# Reading a minibinder's interface with a Lentilactobacillus VOC protein

The starting design is an 87-residue minibinder with no reliably predicted way of sitting on its target, a VOC domain-containing protein from Lentilactobacillus. Every structure and binding outcome here is a computer model's judgment of the interface, not a measurement.

Target: MNIREIEALNLPVSNLQASLRFYHEVFDLPILELADDVKAARLAKQLLIFSPQEVVNPIEFSVVAKDSVAALESHLANYGVDIKQPAHTVKVMGRDATAIVVADLDDNLITINTYAQKG

Starting design: STPAARARREKIIRWYRNLGEAERRRREADLAAAGLPGLAVEAEFTVTIIPEPAPPIDDPNVIQYEFEGDDGEYVLIIVRFTVRRRQ

The two are predicted to dock like this:
């Protein structure tokens, strides 16, 4: 067996159109239409595949942001994002990150990690 | 509708209200950048439950958000912006 990387993540949502707008506007992700009218957001080389559900069992996942922590905080506040855990230091595979935990419209939790940048 | 469906609807409405407030702030920032920092932008929010999709509103001072709820109803959120002098 020769498994390489995560190709896609199935994201459970209750209201597809609202969630598409949330991920497009908050995270600046392009929206794609796949076969059989399936909607997805492109996250770098991976896909977030939106899975409409009547009852959402939320998931958790982490992303890397290239923005400064201050810029992230301002953007999240400007877009009225539900911040579950404000900026705090964590270790990720031995490196220090600043993490902010946010919720989407269905309480899927997204940890946004930033790492120190040069300059 | 069920209590769960109402809760989901209210969370989405709350998010759209937050988007409307973000747009109010952007419009104020645009006025300040245009040399008019003495002007403020007010936002009036209206939320209506309607049985069918509403026609689009063609007004640059209005933002219309709309989504279909779990029971097939439509939730219409109208944000109307007004420019006023700061006090």
């Amino acid at each position: 067996m020769n498994i390489r990387e995560i190709e896609a993540l199935n994201l459970p949502v209750s209201n597809l159109q609202a969630s598409l707008r949330f991920y497009h506007e908050v995270f600046d992700l392009p929206i794609l239409e796949l076969a059989d009218d399936v909607k997805a957001a492109r996250l770098a080389k991976q896909l977030l595949i939106f899975s409409p559900q009547e009852v959402v069992n939320p998931i958790e996942f982490s992303v890397v942001a290239k923005d400064s922590v201050a810029a992230l905080e301002s953007h999240l506040a400007n877009y009225g994002v539900d911040i579950k855990q404000p900026a705090h230091t964590v270790k990720v595979m031995g490196r220090d990150a600043t993490a902010i935990v946010v919720a989407d419209l269905d309480d899927n939790l997204i940890t946004i990690n930033t790492y120190a940048q040069k300059g | 509708s069920t209590p769960a469906a109402r809760a989901r609807r209210e969370k989405i409405i709350r998010w759209y209200r937050n988007l409307g407030e973000a747009e109010r702030r952007r419009r104020e920032a645009d006025l300040a950048a245009a040399g008019l920092p003495g002007l403020a932008v007010e936002a009036e929010f209206t939320v209506t439950i309607i049985p069918e999709p509403a026609p689009p509103i063609d007004d640059p001072n209005v933002i219309q958000y709309e989504f279909e709820g779990d029971d097939g109803e439509y939730v219409l959120i109208i944000v109307r912006f007004t420019v006023r002098r700061r006090q």

Each trial makes swaps in the working design, the best binder so far.

## Trial 1: W15M/L19E/Y65E

The binder's Trp15 and Leu19, in the first helix, and Tyr65, in the second strand, have no dependable contacts. Does W15M/L19E/Y65E sacrifice predicted binding strength? Yes, strength is sacrificed. Losing three largely hydrophobic side chains may matter, but the variant has no settled placement to show why.

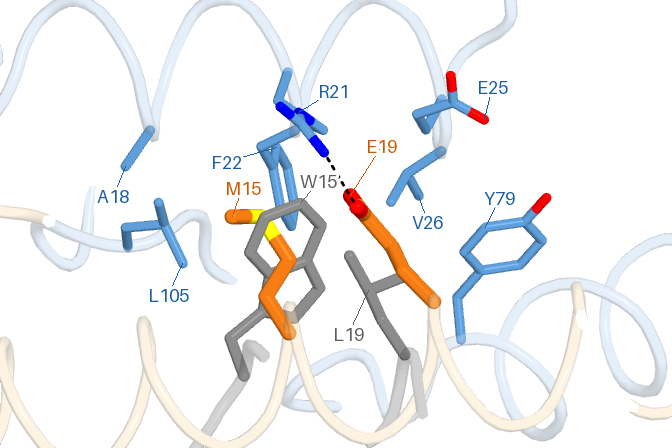
W15M and L19E with target Arg21, Phe22 and Glu25, showing old side chains in gray, new ones in orange and the target in blue. In every panel, a dashed line is a polar contact in that particular model; the discussion ignores those that don't recur across predictions.

## Trial 2: N18R

Would N18R, which puts a long, positive side chain in the first helix, make a stronger or weaker candidate? Neither; the prediction seems equivalent. The binder still has no definite position, and Asn18 stays.

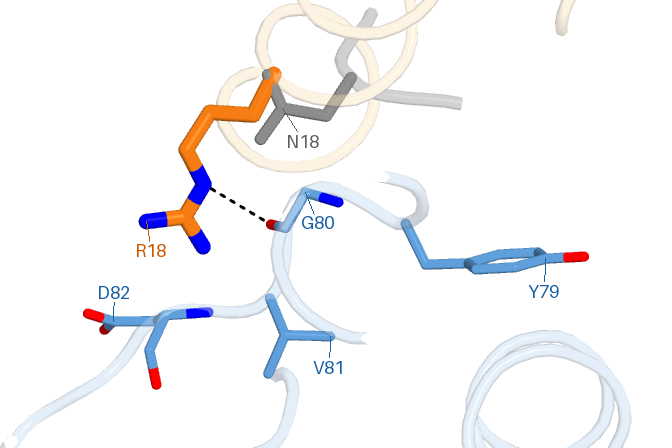
N18R with target Tyr79, Gly80 and Asp82.

## Trial 3: R8K/I12V/L19F

These first-helix swaps keep a positive charge, trim a branched side chain and add a ring. Does R8K/I12V/L19F leave binding intact? No, it is predicted to impair it. With docking still uncertain, no single swap can be blamed.

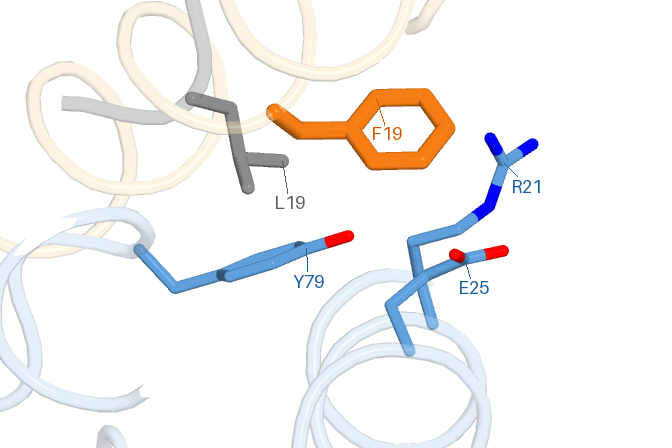
L19F with target Arg21, Glu25 and Tyr79.

## Trial 4: F67V

The binder's Phe67, in the second strand, has no established partner. True or false: with F67V, predicted binding falls below the working design's. False; it is about as good. Removing the ring leaves the placement unresolved, and the swap is dropped.

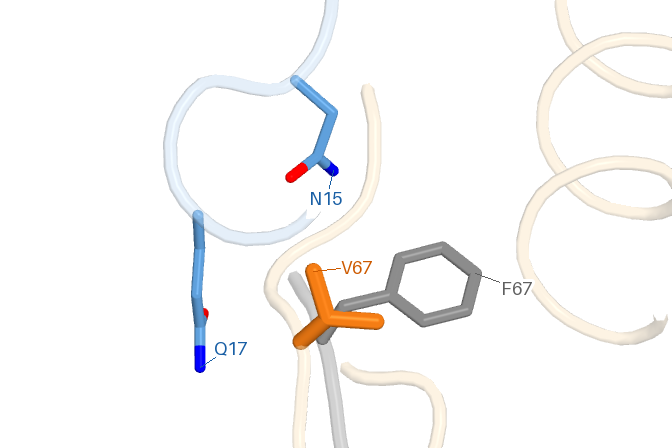
F67V with target Asn15 and Gln17.

## Trial 5: I12V

Would ordering I12V alone, one carbon shorter in the first helix, give you a better binder? No, the model expects an equivalent one, again without a reliable fit. Ile12 stays.

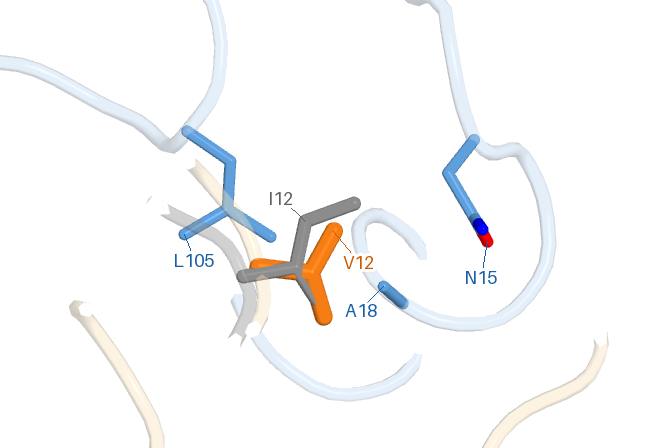
I12V with target Asn15, Ala18 and Leu105.

## Trial 6: N18L

Does N18L, which makes a polar helix position hydrophobic, cost any strength? No, predicted strength is roughly preserved. Like arginine, leucine fails to settle the binder, and it is not kept.

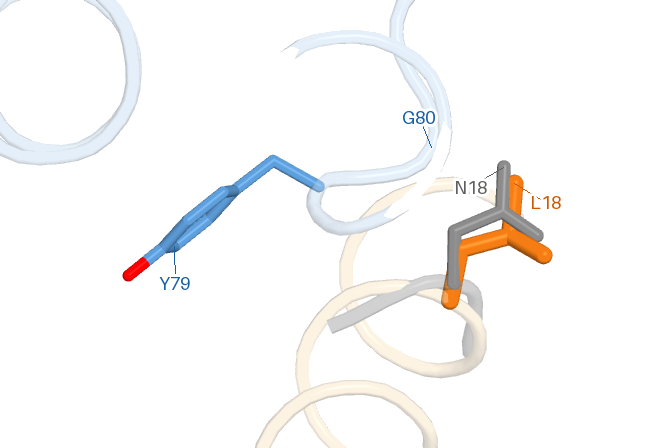
N18L with target Tyr79 and Gly80.

## Trial 7: R8E/L19F/A22R

Here the first helix takes a charge reversal and two bulkier side chains. Is R8E/L19F/A22R a stronger or weaker candidate? Weaker, the prediction suggests. There are no trustworthy contacts to explain the decline.

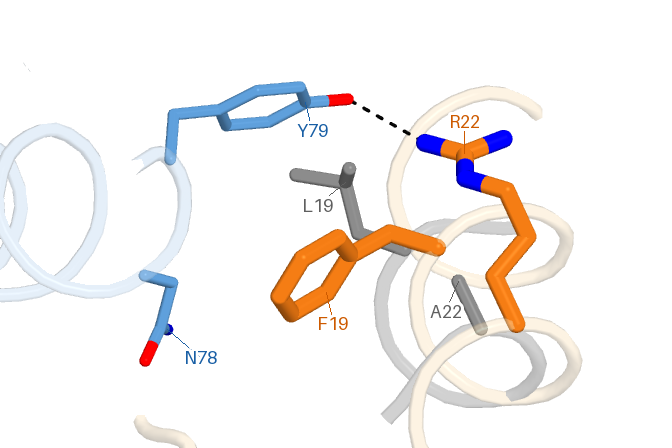
L19F and A22R with target Asn78 and Tyr79, the old binder laid onto the new pose.

## Trial 8: E23H

The binder's Glu23 is an acidic first-helix residue with no known partner. Does E23H leave binding intact? Yes, and predicted binding improves greatly. The binder now docks convincingly, with His23 just grazing the target's Glu25. So light a touch suggests that the gain comes mainly from removing repulsion between two glutamates. E23H enters the working design.

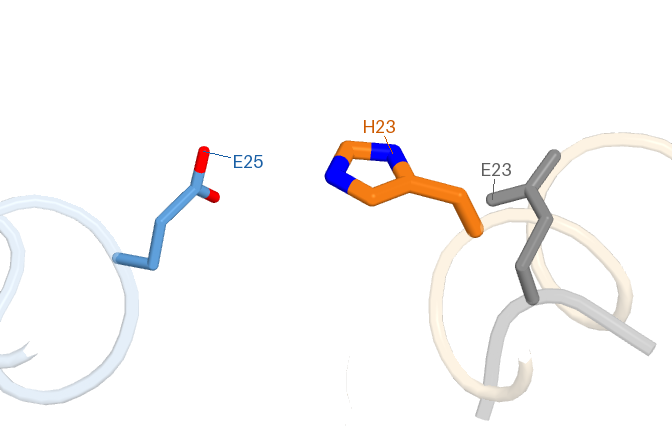
E23H with target Glu25.

## Trial 9: N18R

The binder's Asn18 now rests against the target's loop residue Gly80. True or false: with N18R, the binder is expected to bind less well. False; it is expected to bind better, and N18R is kept. Arg18 touches the same glycine, so the contacts leave the gain unexplained. This swap was neutral in trial 2, perhaps because it can help only once the helix is seated.

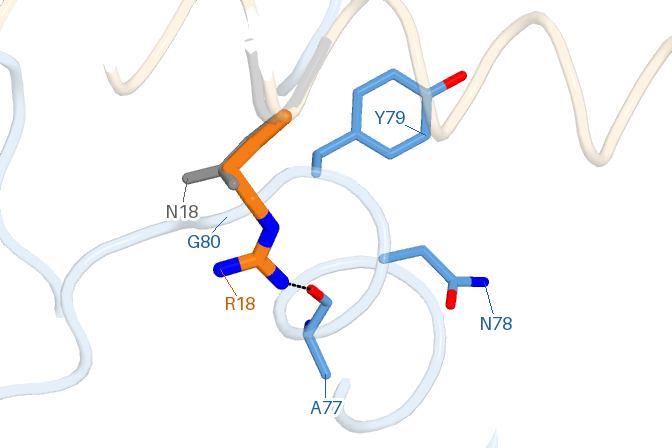
N18R with target Asn78, Tyr79 and Gly80.

## Trial 10: K11L/L19M/E68D

The binder's Lys11 forms a salt bridge with the target's Asp107, and both packs against Leu105 and hydrogen-bonds to its backbone. Leu19 lies against the target's Arg21, Glu25 and Tyr79, while strand residue Glu68 makes a backbone hydrogen bond to the target's Asn15.

Would ordering K11L/L19M/E68D get you a better binder? No, a far worse one by prediction. The binder loses its defined placement. Leucine cannot replace lysine's polar bonds, which makes K11L a suspect, but the three swaps are not separated.

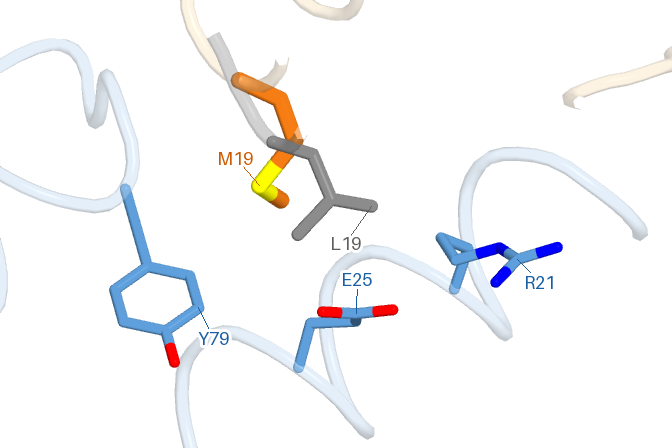
L19M with target Arg21, Glu25 and Tyr79.

## Trial 11: W15F

The binder's Trp15 nestles among the target's Arg21, Phe22, Val26 and Leu105 and hydrogen-bonds to the backbone of Tyr79. Does W15F give up predicted strength? Yes, a great deal. Phe15 keeps those packing partners but lacks the ring NH needed for the bond. Elsewhere Arg18 gains contact with the target's Tyr79, and His23 loses a hydrogen bond to Glu25. The site probably needs tryptophan's donor as well as its bulk.

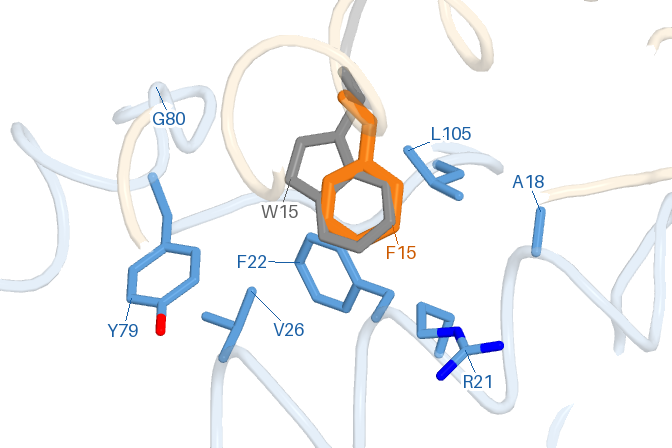
W15F with target Arg21, Phe22, Val26, Tyr79 and Leu105.

## Trial 12: A22R

The binder's small Ala22 sits against the target's Tyr79. Would A22R alone make a stronger or weaker candidate? Weaker, it seems from the model. Arg22 touches the target's Asn78 and Tyr79 and hydrogen-bonds to the latter, but Leu19 loses its packing on the target's Glu25, and His23 its hydrogen bond there. The long side chain may nudge the helix out of place.

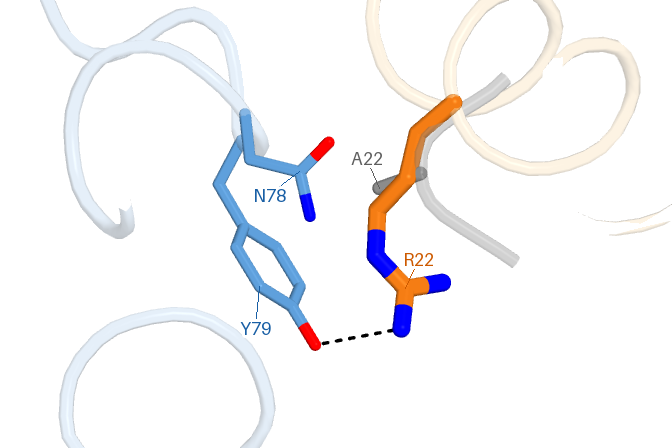
A22R with target Asn78 and Tyr79.

## Trial 13: A22V/I49T/Y65L

Besides Ala22 on the target's Tyr79, this trial changes Ile49, a first-strand residue with no lasting target contact, and Tyr65, which leans on the target's Arg21. Does A22V/I49T/Y65L leave binding intact? Yes, and the prediction improves, so all three are carried forward.

Val22 meets the target's Asn78 and Tyr79, Leu65 lies against Gln17 and Ala18, and Thr49 remains uninvolved. Lys11 gains packing and a salt bridge with the target's Asp82 and moves its hydrogen bond from the backbone of Leu105 to that of Asp104. Ile12 lets go of the target's Asn15 and Ala18. Compact hydrophobic side chains may fit these surfaces better, though no swap can take sole credit.

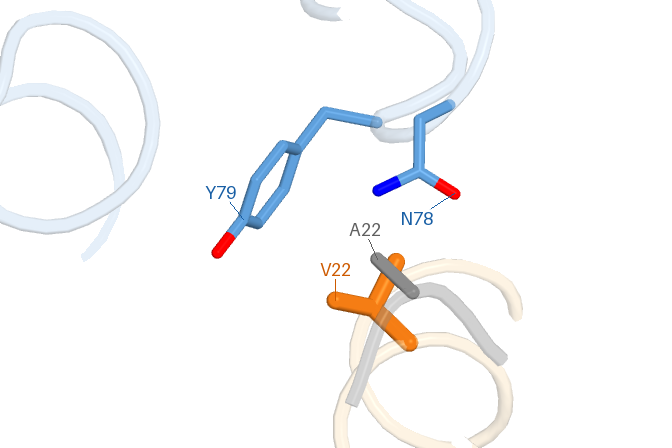
A22V with target Asn78 and Tyr79.

## Trial 14: R25V

The binder's Arg25, in the first helix, only brushes the target's Asn78. True or false: R25V lowers predicted binding. False; it is about the same. Val25 makes no consistent contact, suggesting that this edge position contributes little. Arg25 stays.

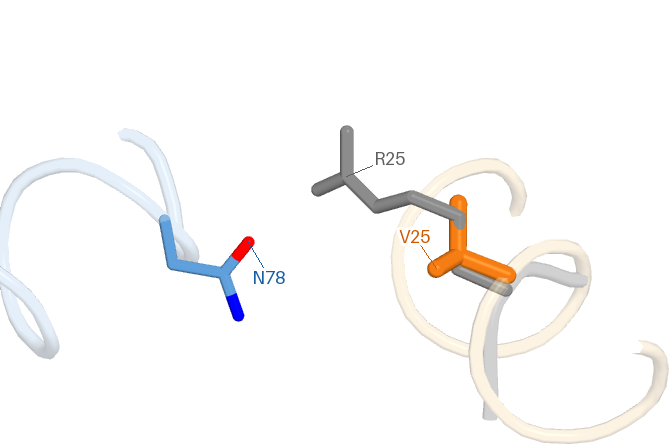
R25V with target Asn78.

## Trial 15: Y16E

The binder's Tyr16, also in the first helix, covers the target's Ala18. Would ordering Y16E give you a better binder? No, the computed result is far worse. Glu16 gains a salt bridge with the target's Arg21, while Leu65 picks up Arg21 and Phe67 the target's Asn15. However, the cover on Ala18 goes, as does Lys11's packing on Asp82. An exposed charge pair probably cannot repay the loss of the ring.

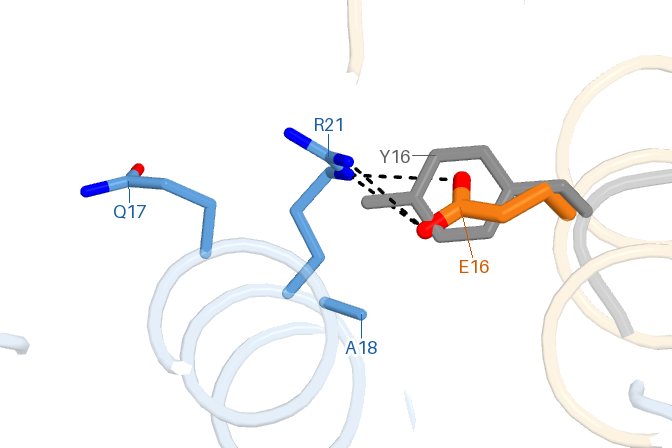
Y16E with target Gln17, Ala18 and Arg21.

## Trial 16: L19F/H23L/F67Y

The binder's Leu19 lies against the target's Arg21 and Glu25, His23 touches and hydrogen-bonds to Glu25, and Phe67 skims the target's Asn15. Does L19F/H23L/F67Y sacrifice strength? Yes, the predicted loss is large. Phe19 keeps leucine's partners and Tyr67 settles against Asn15, but Leu23 has no stable contact. Losing histidine's bond is a plausible cause, although the other swaps may contribute.

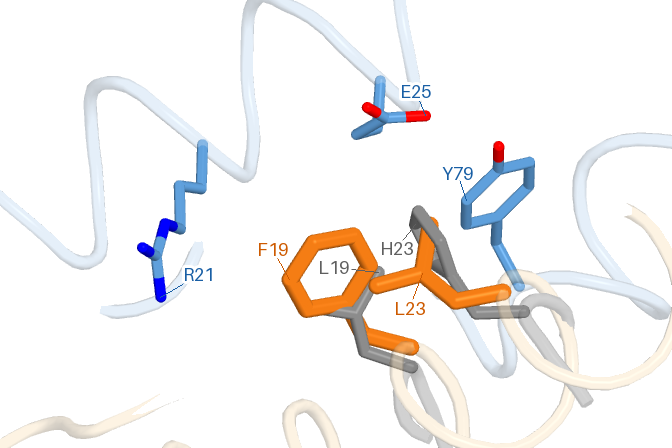
L19F and H23L with target Arg21, Glu25 and Tyr79.

## What the target wants

The best design comes from trial 13 and carries N18R/A22V/E23H/I49T/Y65L. It has a confidently modelled interface and is predicted to bind far better than the start.

Final design: STPAARARREKIIRWYRRLGEVHRRRREADLAAAGLPGLAVEAEFTVTTIPEPAPPIDDPNVIQLEFEGDDGEYVLIIVRFTVRRRQ

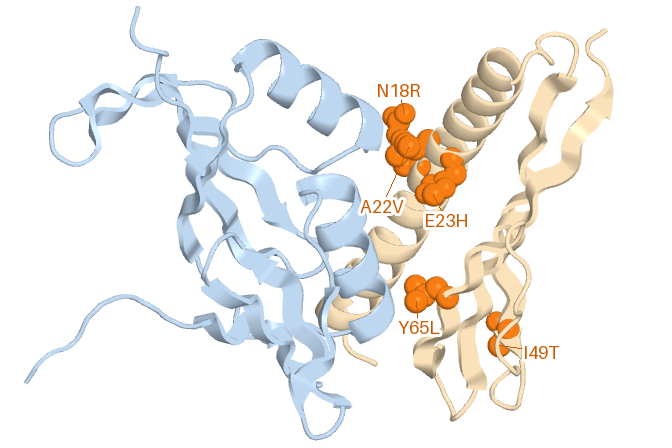
The final complex, with the target pale blue, the binder pale orange and side chains that differ from the start as orange spheres.

The predictions favor an interface carried by the binder's first helix. At its center, Trp15 packs against the target's Arg21, Phe22 and Leu105 and bonds to the Tyr79 backbone. Around it they favor hydrophobic cover: binder Ile12 on target Leu105, Tyr16 on Ala18, Leu19 on Arg21 and Glu25, Val22 on Asn78 and Tyr79, and, from the second strand, Leu65 on Gln17 and Ala18.

Toward both ends, the modelled interface pairs target acids with positive or hydrogen-bonding side chains: binder Arg8 with Asp106, Lys11 with Asp82 and Asp107, and His23 and Arg26 with Glu25. Arg18, beside the target's Tyr79, is preferred to asparagine. Several of these binder residues were never changed alone, so their importance is inferred from their contacts.

The predictions disfavor an acid at binder position 16 or 23, phenylalanine at 15 and arginine at 22. They also suggest judging each swap across the whole interface, since a new bond can come at the expense of existing ones.